How does a small helical protein grip a surface that is part greasy and part charged? The site on this target, an antibiotic biosynthesis monooxygenase from Actinomycetes, mixes hydrophobic side chains from helices and strands with acidic and other polar groups. Covering the former frees water, while covering the latter costs energy unless they receive new partners.

The target's sequence: MIFIAVRFTVRSTERDNWLPAVEDFTVATRREPGNVFFDWSSSVENPDQFVLLEAFASAEAGAAHVQSEHFAAAMDRMADLVAETPEIINVEVPGEGWSRMAELQPRTS

The starting design, a 94-residue minibinder: SEVREFRRDLRRLEREYRRFEREFRRGEGDPLDPEFQREMRELRKSSYVLQWEASLPLQEVVRGNPELMREYRRLIRRIQELVREVREARRRAQ

Predicted structure:
């Protein structure tokens, strides 16, 4: 599995436009057979920062993703909104997605 | 063999770039022509694939080759610059 974290810094004037602007990209990516997850989060400490956590089943799945029309369209759209080039961590990890964290169980009443 | 495969893909991308650049520079490619736009999209897709390959953890041997990485970075930069020029030309023609 290829696990990817991307940190986007959006222009302050565009921060409220970010999640709407990436909605079609997100939906289309999640429909790819090789996408394992594709999850947006906002930074609590910096309202202009958004983190994308994504995973692809294989290197071939990632190659299909970056060749897609929705990827090219997202790159064009994001270029209008970001304050700087996004930062990325890309790693290959064993497994097939999220595992349960056994150390923490919700308290029952 | 990852170095050999990456170098083969890099050379293929460079040939695609040179062909498209020549067409644009000679004025044979109309930036409003849908076929010319499709060619640019294909060049962009090929460059994204090579950038994806270069980012993969299994390609550490490739990234440790300084000559190959210089060639790669130069080609990616040139493609980005050419795409920007074509888009400017298209905007002026609209």

All structures and outcomes here are computed predictions, and real binding may differ. Each variant carries one replacement in the binder and is compared with the reference, the best design up to that point.

Q: What does Val49→Gly do in the binder's second helix?

A: Computed binding goes up, and this variant becomes the reference. Valine rests against the target's Gln67, whereas glycine only grazes Val66 and Gln67. Meanwhile, binder Lys45 gains packing against target Glu69, so removing bulk may let the helix settle more comfortably.

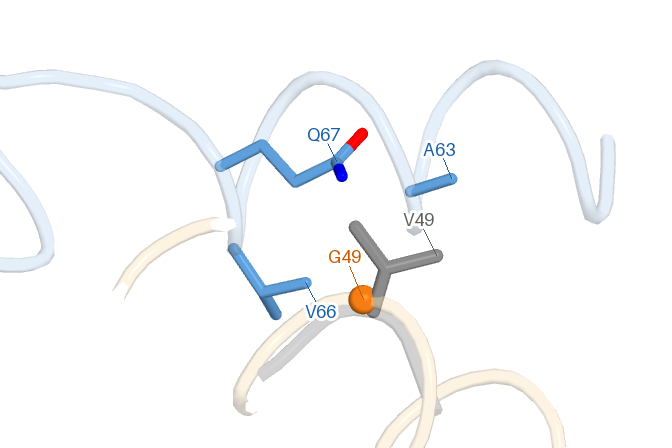
Val49→Gly beside Ala63, Val66 and Gln67, with the old side chain in gray, the new in orange and the target's residues in blue. Each close-up shows one of several predicted models, with close polar atoms joined by dashes; a bond that most other predictions lack is treated as absent in the text.

Q: How does Arg87→Gln, in the fourth helix, compare?

A: It scores about level with the reference, so arginine stays. The salt bridge to target Asp76 gives way to a glancing contact. That bridge seems dispensable, perhaps because binder Arg44 pairs with the same aspartate.

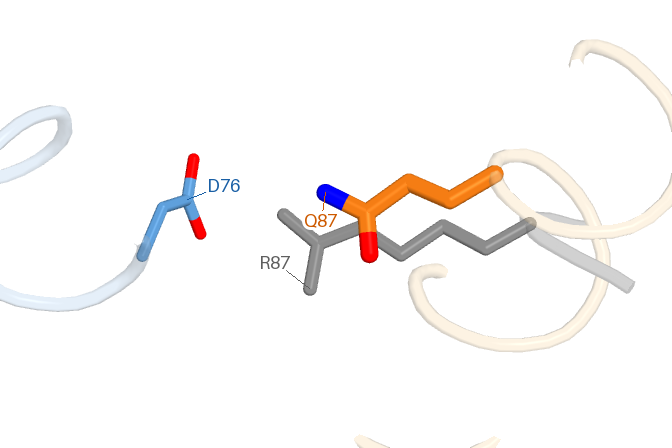
Arg87→Gln near the target's Asp76.

Q: What follows from Tyr48→Trp in the second helix?

A: The variant scores below the reference and is dropped. Either ring lies against the target's Val66, Phe71, Ala72 and Met75, and binder Arg41 even gains a salt bridge to target Glu69. The contacts do not explain the loss, though the larger indole may fit less neatly.

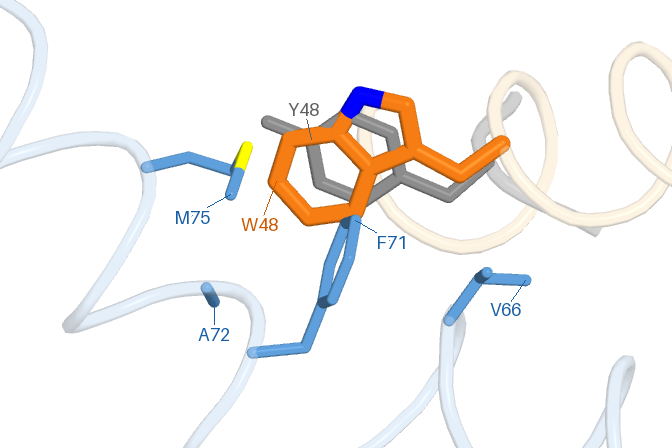
Tyr48→Trp among the target's Val66, Phe71, Ala72 and Met75.

Q: And Tyr48→Gln at the same position?

A: Computed binding goes down sharply, and tyrosine stays. Glutamine still reaches target Val66 and Phe71 but loses Ala72 and Met75. Binder Lys45 also loses its packing and salt bridge with target Glu69, while gaining a backbone hydrogen bond with Gln67. A flexible, polar amide probably covers this hydrophobic patch much less well than a ring.

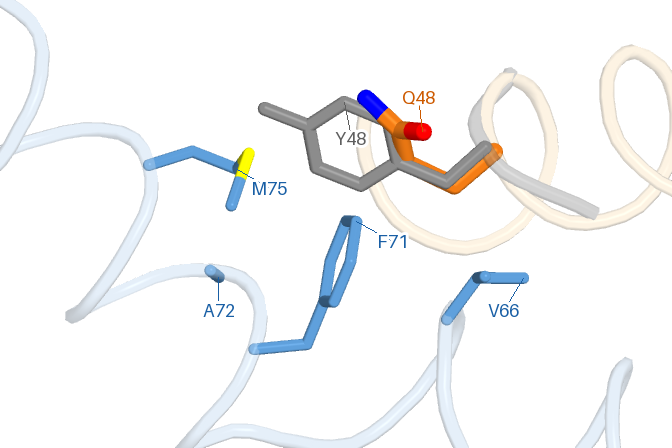
Tyr48→Gln with target residues Val66, Phe71, Ala72 and Met75.

Q: How does Gly49→Ile fare, one residue along?

A: It scores below the reference, which keeps glycine. Isoleucine leans on target Gln67, as valine does in the starting design, and binder Lys45 stops packing against target Glu69. Both branched side chains trail glycine, suggesting that their bulk interferes with neighboring contacts.

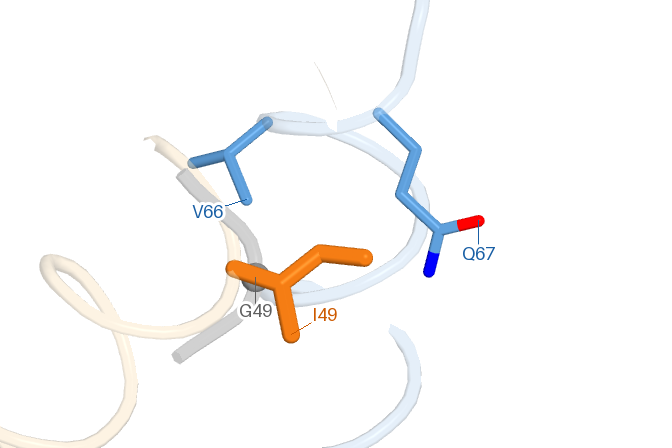
Gly49→Ile next to the target's Val66 and Gln67.

Q: What is the effect of Arg44→Tyr, also in the second helix?

A: Computed binding goes down a long way, so arginine is retained. Tyrosine settles against target Ala72 but gives up the salt bridge to Asp76. A neutral ring apparently cannot stand in for this positive charge, although the charge at binder position 87 appears expendable.

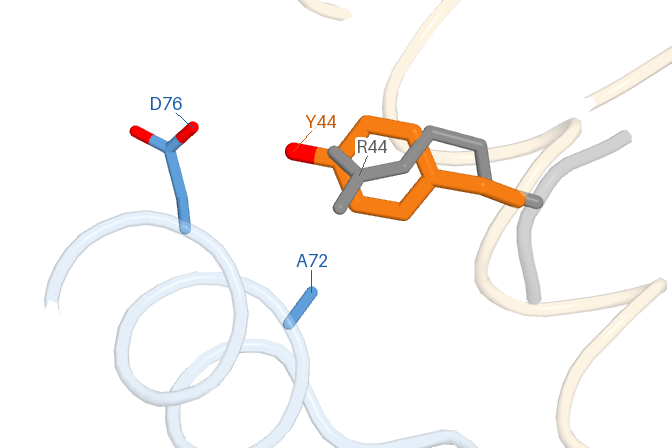
Arg44→Tyr with the target's Ala72 and Asp76.

Q: What happens with Gly64→Ala in the third helix?

A: Computed binding holds roughly steady, and the reference stands. Alanine generally suits a helix better than glycine, but neither makes lasting contact with the target here.

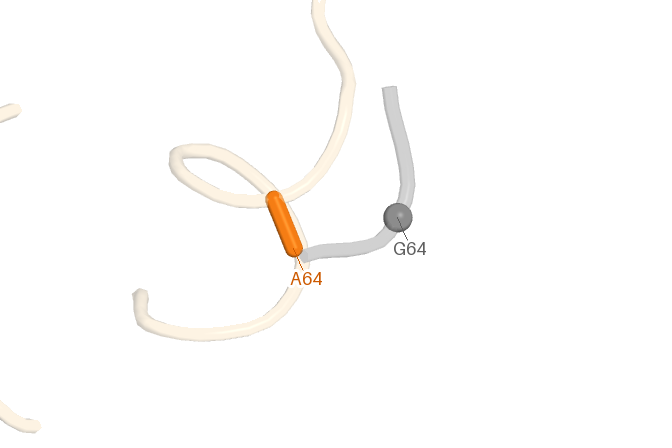
Gly64→Ala, with the old binder laid onto the new pose and no target residue close enough to draw.

Q: Where does Glu5→Asp, in the first helix, land?

A: It roughly ties with the reference and is not kept. The replacement shortens the side chain and preserves its charge, and neither version engages the target consistently.

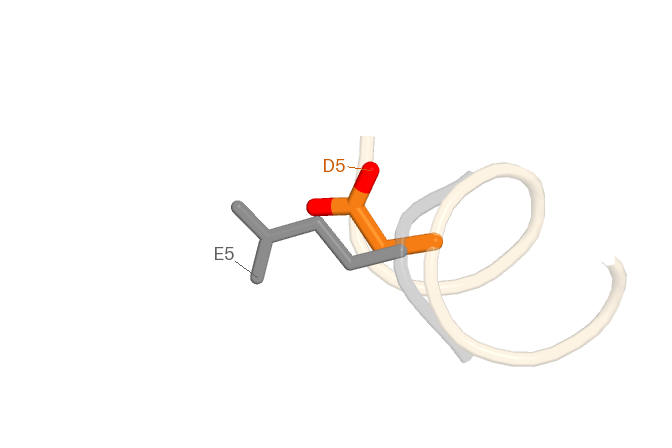
Glu5→Asp, with no target residue near enough to show.

Q: What does Trp52→Phe do in the second helix?

A: Computed binding goes down, and tryptophan stays. Its indole spans the target's helical Gly62, Ala63 and Val66 and strand residues Ile2 and Ile4, and hydrogen bonds to the backbone of Ala59. Phenylalanine keeps only the packing against Gly62, Ala63 and Val66. Its shorter reach and missing ring NH are both plausible causes.

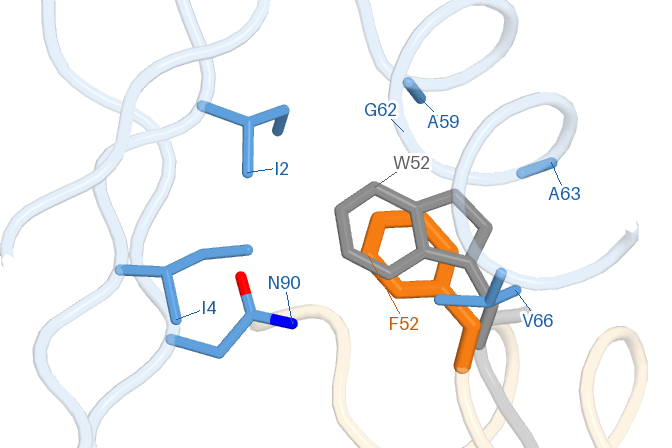
Trp52→Phe amid the target's Ile2, Ile4, Ala59, Gly62, Ala63, Val66 and Asn90.

Q: How about Arg11→Glu in the first helix?

A: The variant scores about the same and is set aside. The charge reverses, but neither residue has a persistent partner on the target, which probably explains the indifference.

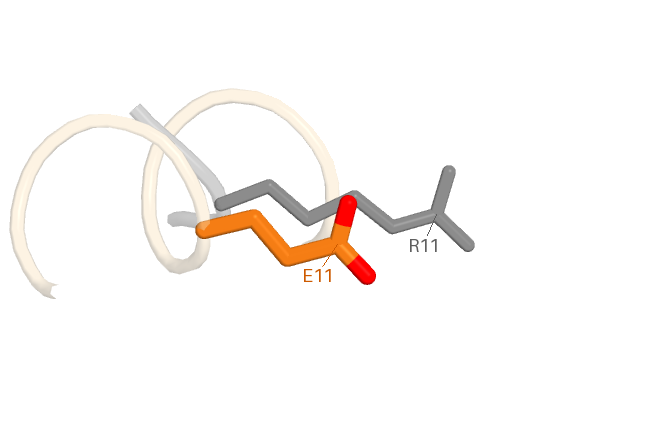
Arg11→Glu, with no target residue within drawing range.

Q: What comes of Trp52→Met, back in the second helix?

A: It scores far below the reference and is discarded. The prediction no longer places the binder reliably, so methionine's contacts cannot be read. A flexible chain presumably cannot supply the broad face and hydrogen bond of the indole.

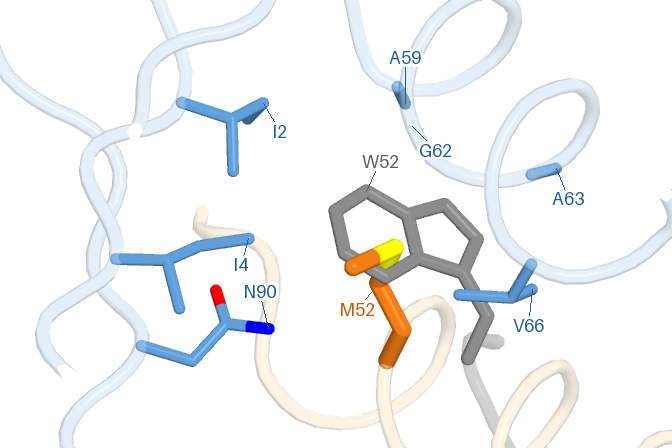
Trp52→Met with target residues Ile2, Ile4, Ala59, Gly62, Ala63, Val66 and Asn90.

Q: What about Leu58→Ser, in the loop after the second helix?

A: Computed binding goes up, and Ser58 joins Gly49 in the reference. Neither leucine nor serine touches the target steadily, so contacts leave the gain unexplained. A small polar residue may simply suit this loop better.

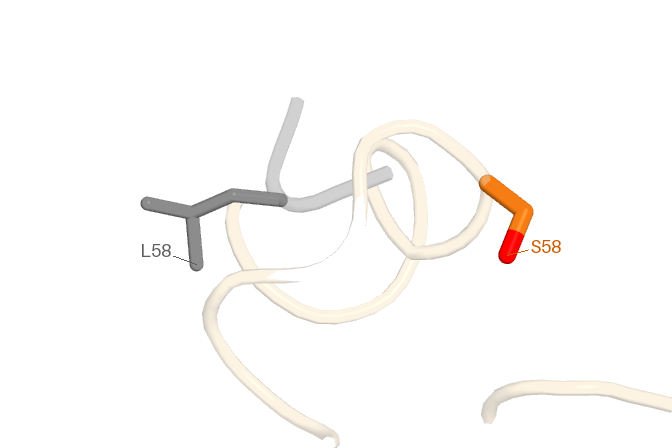
Leu58→Ser, with the old binder superimposed on the new pose and no target residue close enough to appear.

Q: How does Pro57→Gln, in the same loop, compare?

A: Computed binding is essentially unchanged, and proline remains. In the reference it sits against the target's strand residues Asn90, Val91 and Glu92, while glutamine finds no stable contact. That packing seems to add little, or its loss is offset elsewhere.

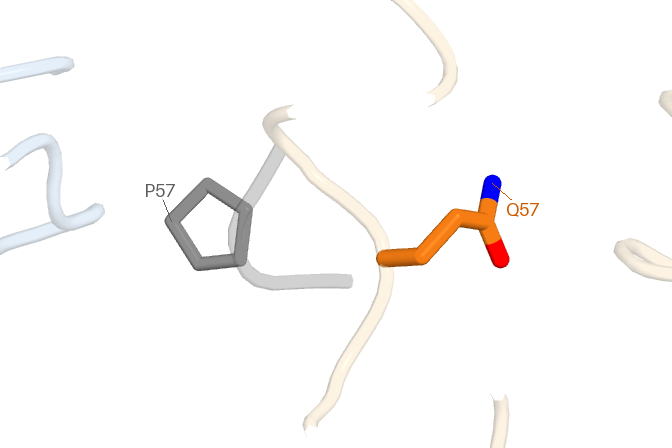
Pro57→Gln, with the old binder overlaid on the new pose and no target residue near enough to draw.

Q: What is the result of Trp52→Leu in the second helix?

A: Computed binding goes down steeply, leaving the reference as it is. As with methionine, no trustworthy bound arrangement emerges to compare with tryptophan's packing and hydrogen bond. Hydrophobicity alone looks insufficient: phenylalanine loses ground, and both nonaromatic replacements lose much more.

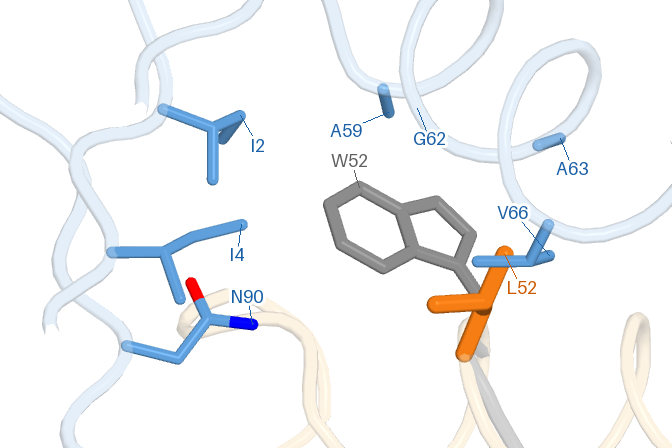
Trp52→Leu, with the variant laid onto the earlier design's pose beside target Ile2, Ile4, Ala59, Gly62, Ala63, Val66 and Asn90.

Q: How does Arg41→Leu fare, earlier in that helix?

A: It scores above the reference and takes its place. Arginine only brushes target Glu69, whereas leucine nestles against it. Glutamate has methylene groups beneath its charged tip, and leucine may cover these while binder Lys45 supplies the opposite charge.

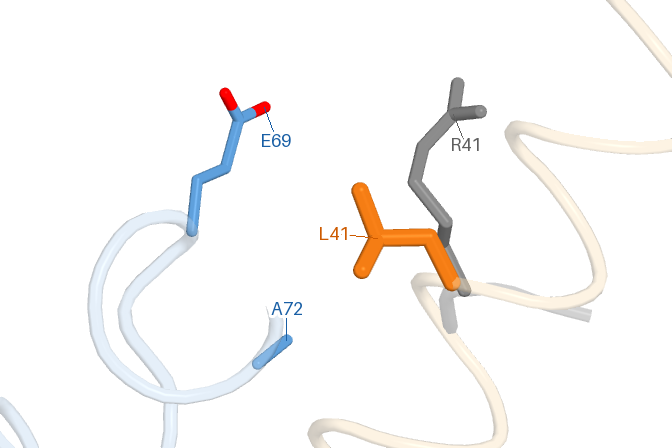
Arg41→Leu near the target's Glu69 and Ala72.

Q: What does Lys45→Glu do, one helical turn further on?

A: The variant scores far below the reference, so lysine stays. Glutamate still lies against target Gln67 but loses both the packing and the salt bridge with Glu69, and binder Leu41 loses its contact there too. Repulsion between the two carboxylates is the likely cause.

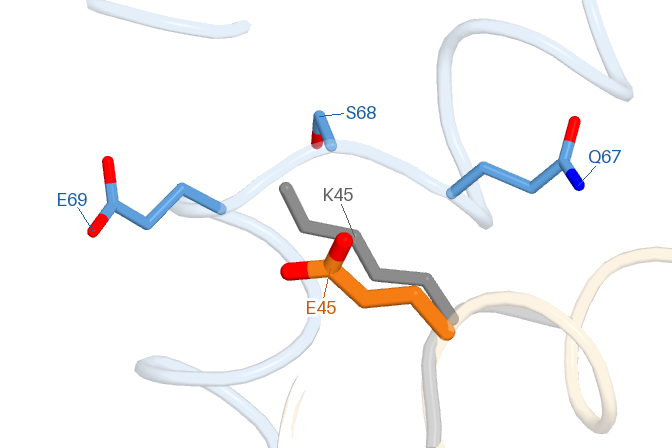
Lys45→Glu with the target's Gln67, Ser68 and Glu69.

The best design overall carries Val49→Gly, Leu58→Ser and Arg41→Leu. It scores far above the start, and its interface is predicted with confidence.

Its sequence: SEVREFRRDLRRLEREYRRFEREFRRGEGDPLDPEFQREMLELRKSSYGLQWEASLPSQEVVRGNPELMREYRRLIRRIQELVREVREARRRAQ

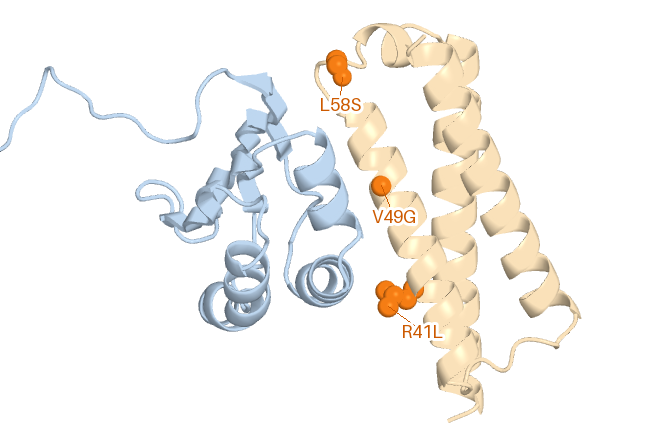
The whole final complex, with the target in pale blue, the binder in pale orange and side chains that differ from the start as orange spheres.

The predictions favor a binder whose second helix presents aromatic rings to the target's hydrophobic surface and positive charges to its acids. Binder position 52 prefers tryptophan, which reaches from the target's Ile2 and Ile4 to Val66 and hydrogen bonds to the Ala59 backbone. Position 48 prefers tyrosine, lying across target Val66, Phe71, Ala72 and Met75. Binder Arg44 pairs with target Asp76, and binder Lys45 with target Glu69.

Around these anchors, computed binding is best with the binder's Leu41, Gly49 and Ser58, while positions 57 and 87 tolerate glutamine. The choices to avoid, as modelled, are branched bulk at 49, glutamine or tryptophan at 48, a neutral ring at 44, a negative charge at 45, and smaller side chains at 52, especially nonaromatic ones.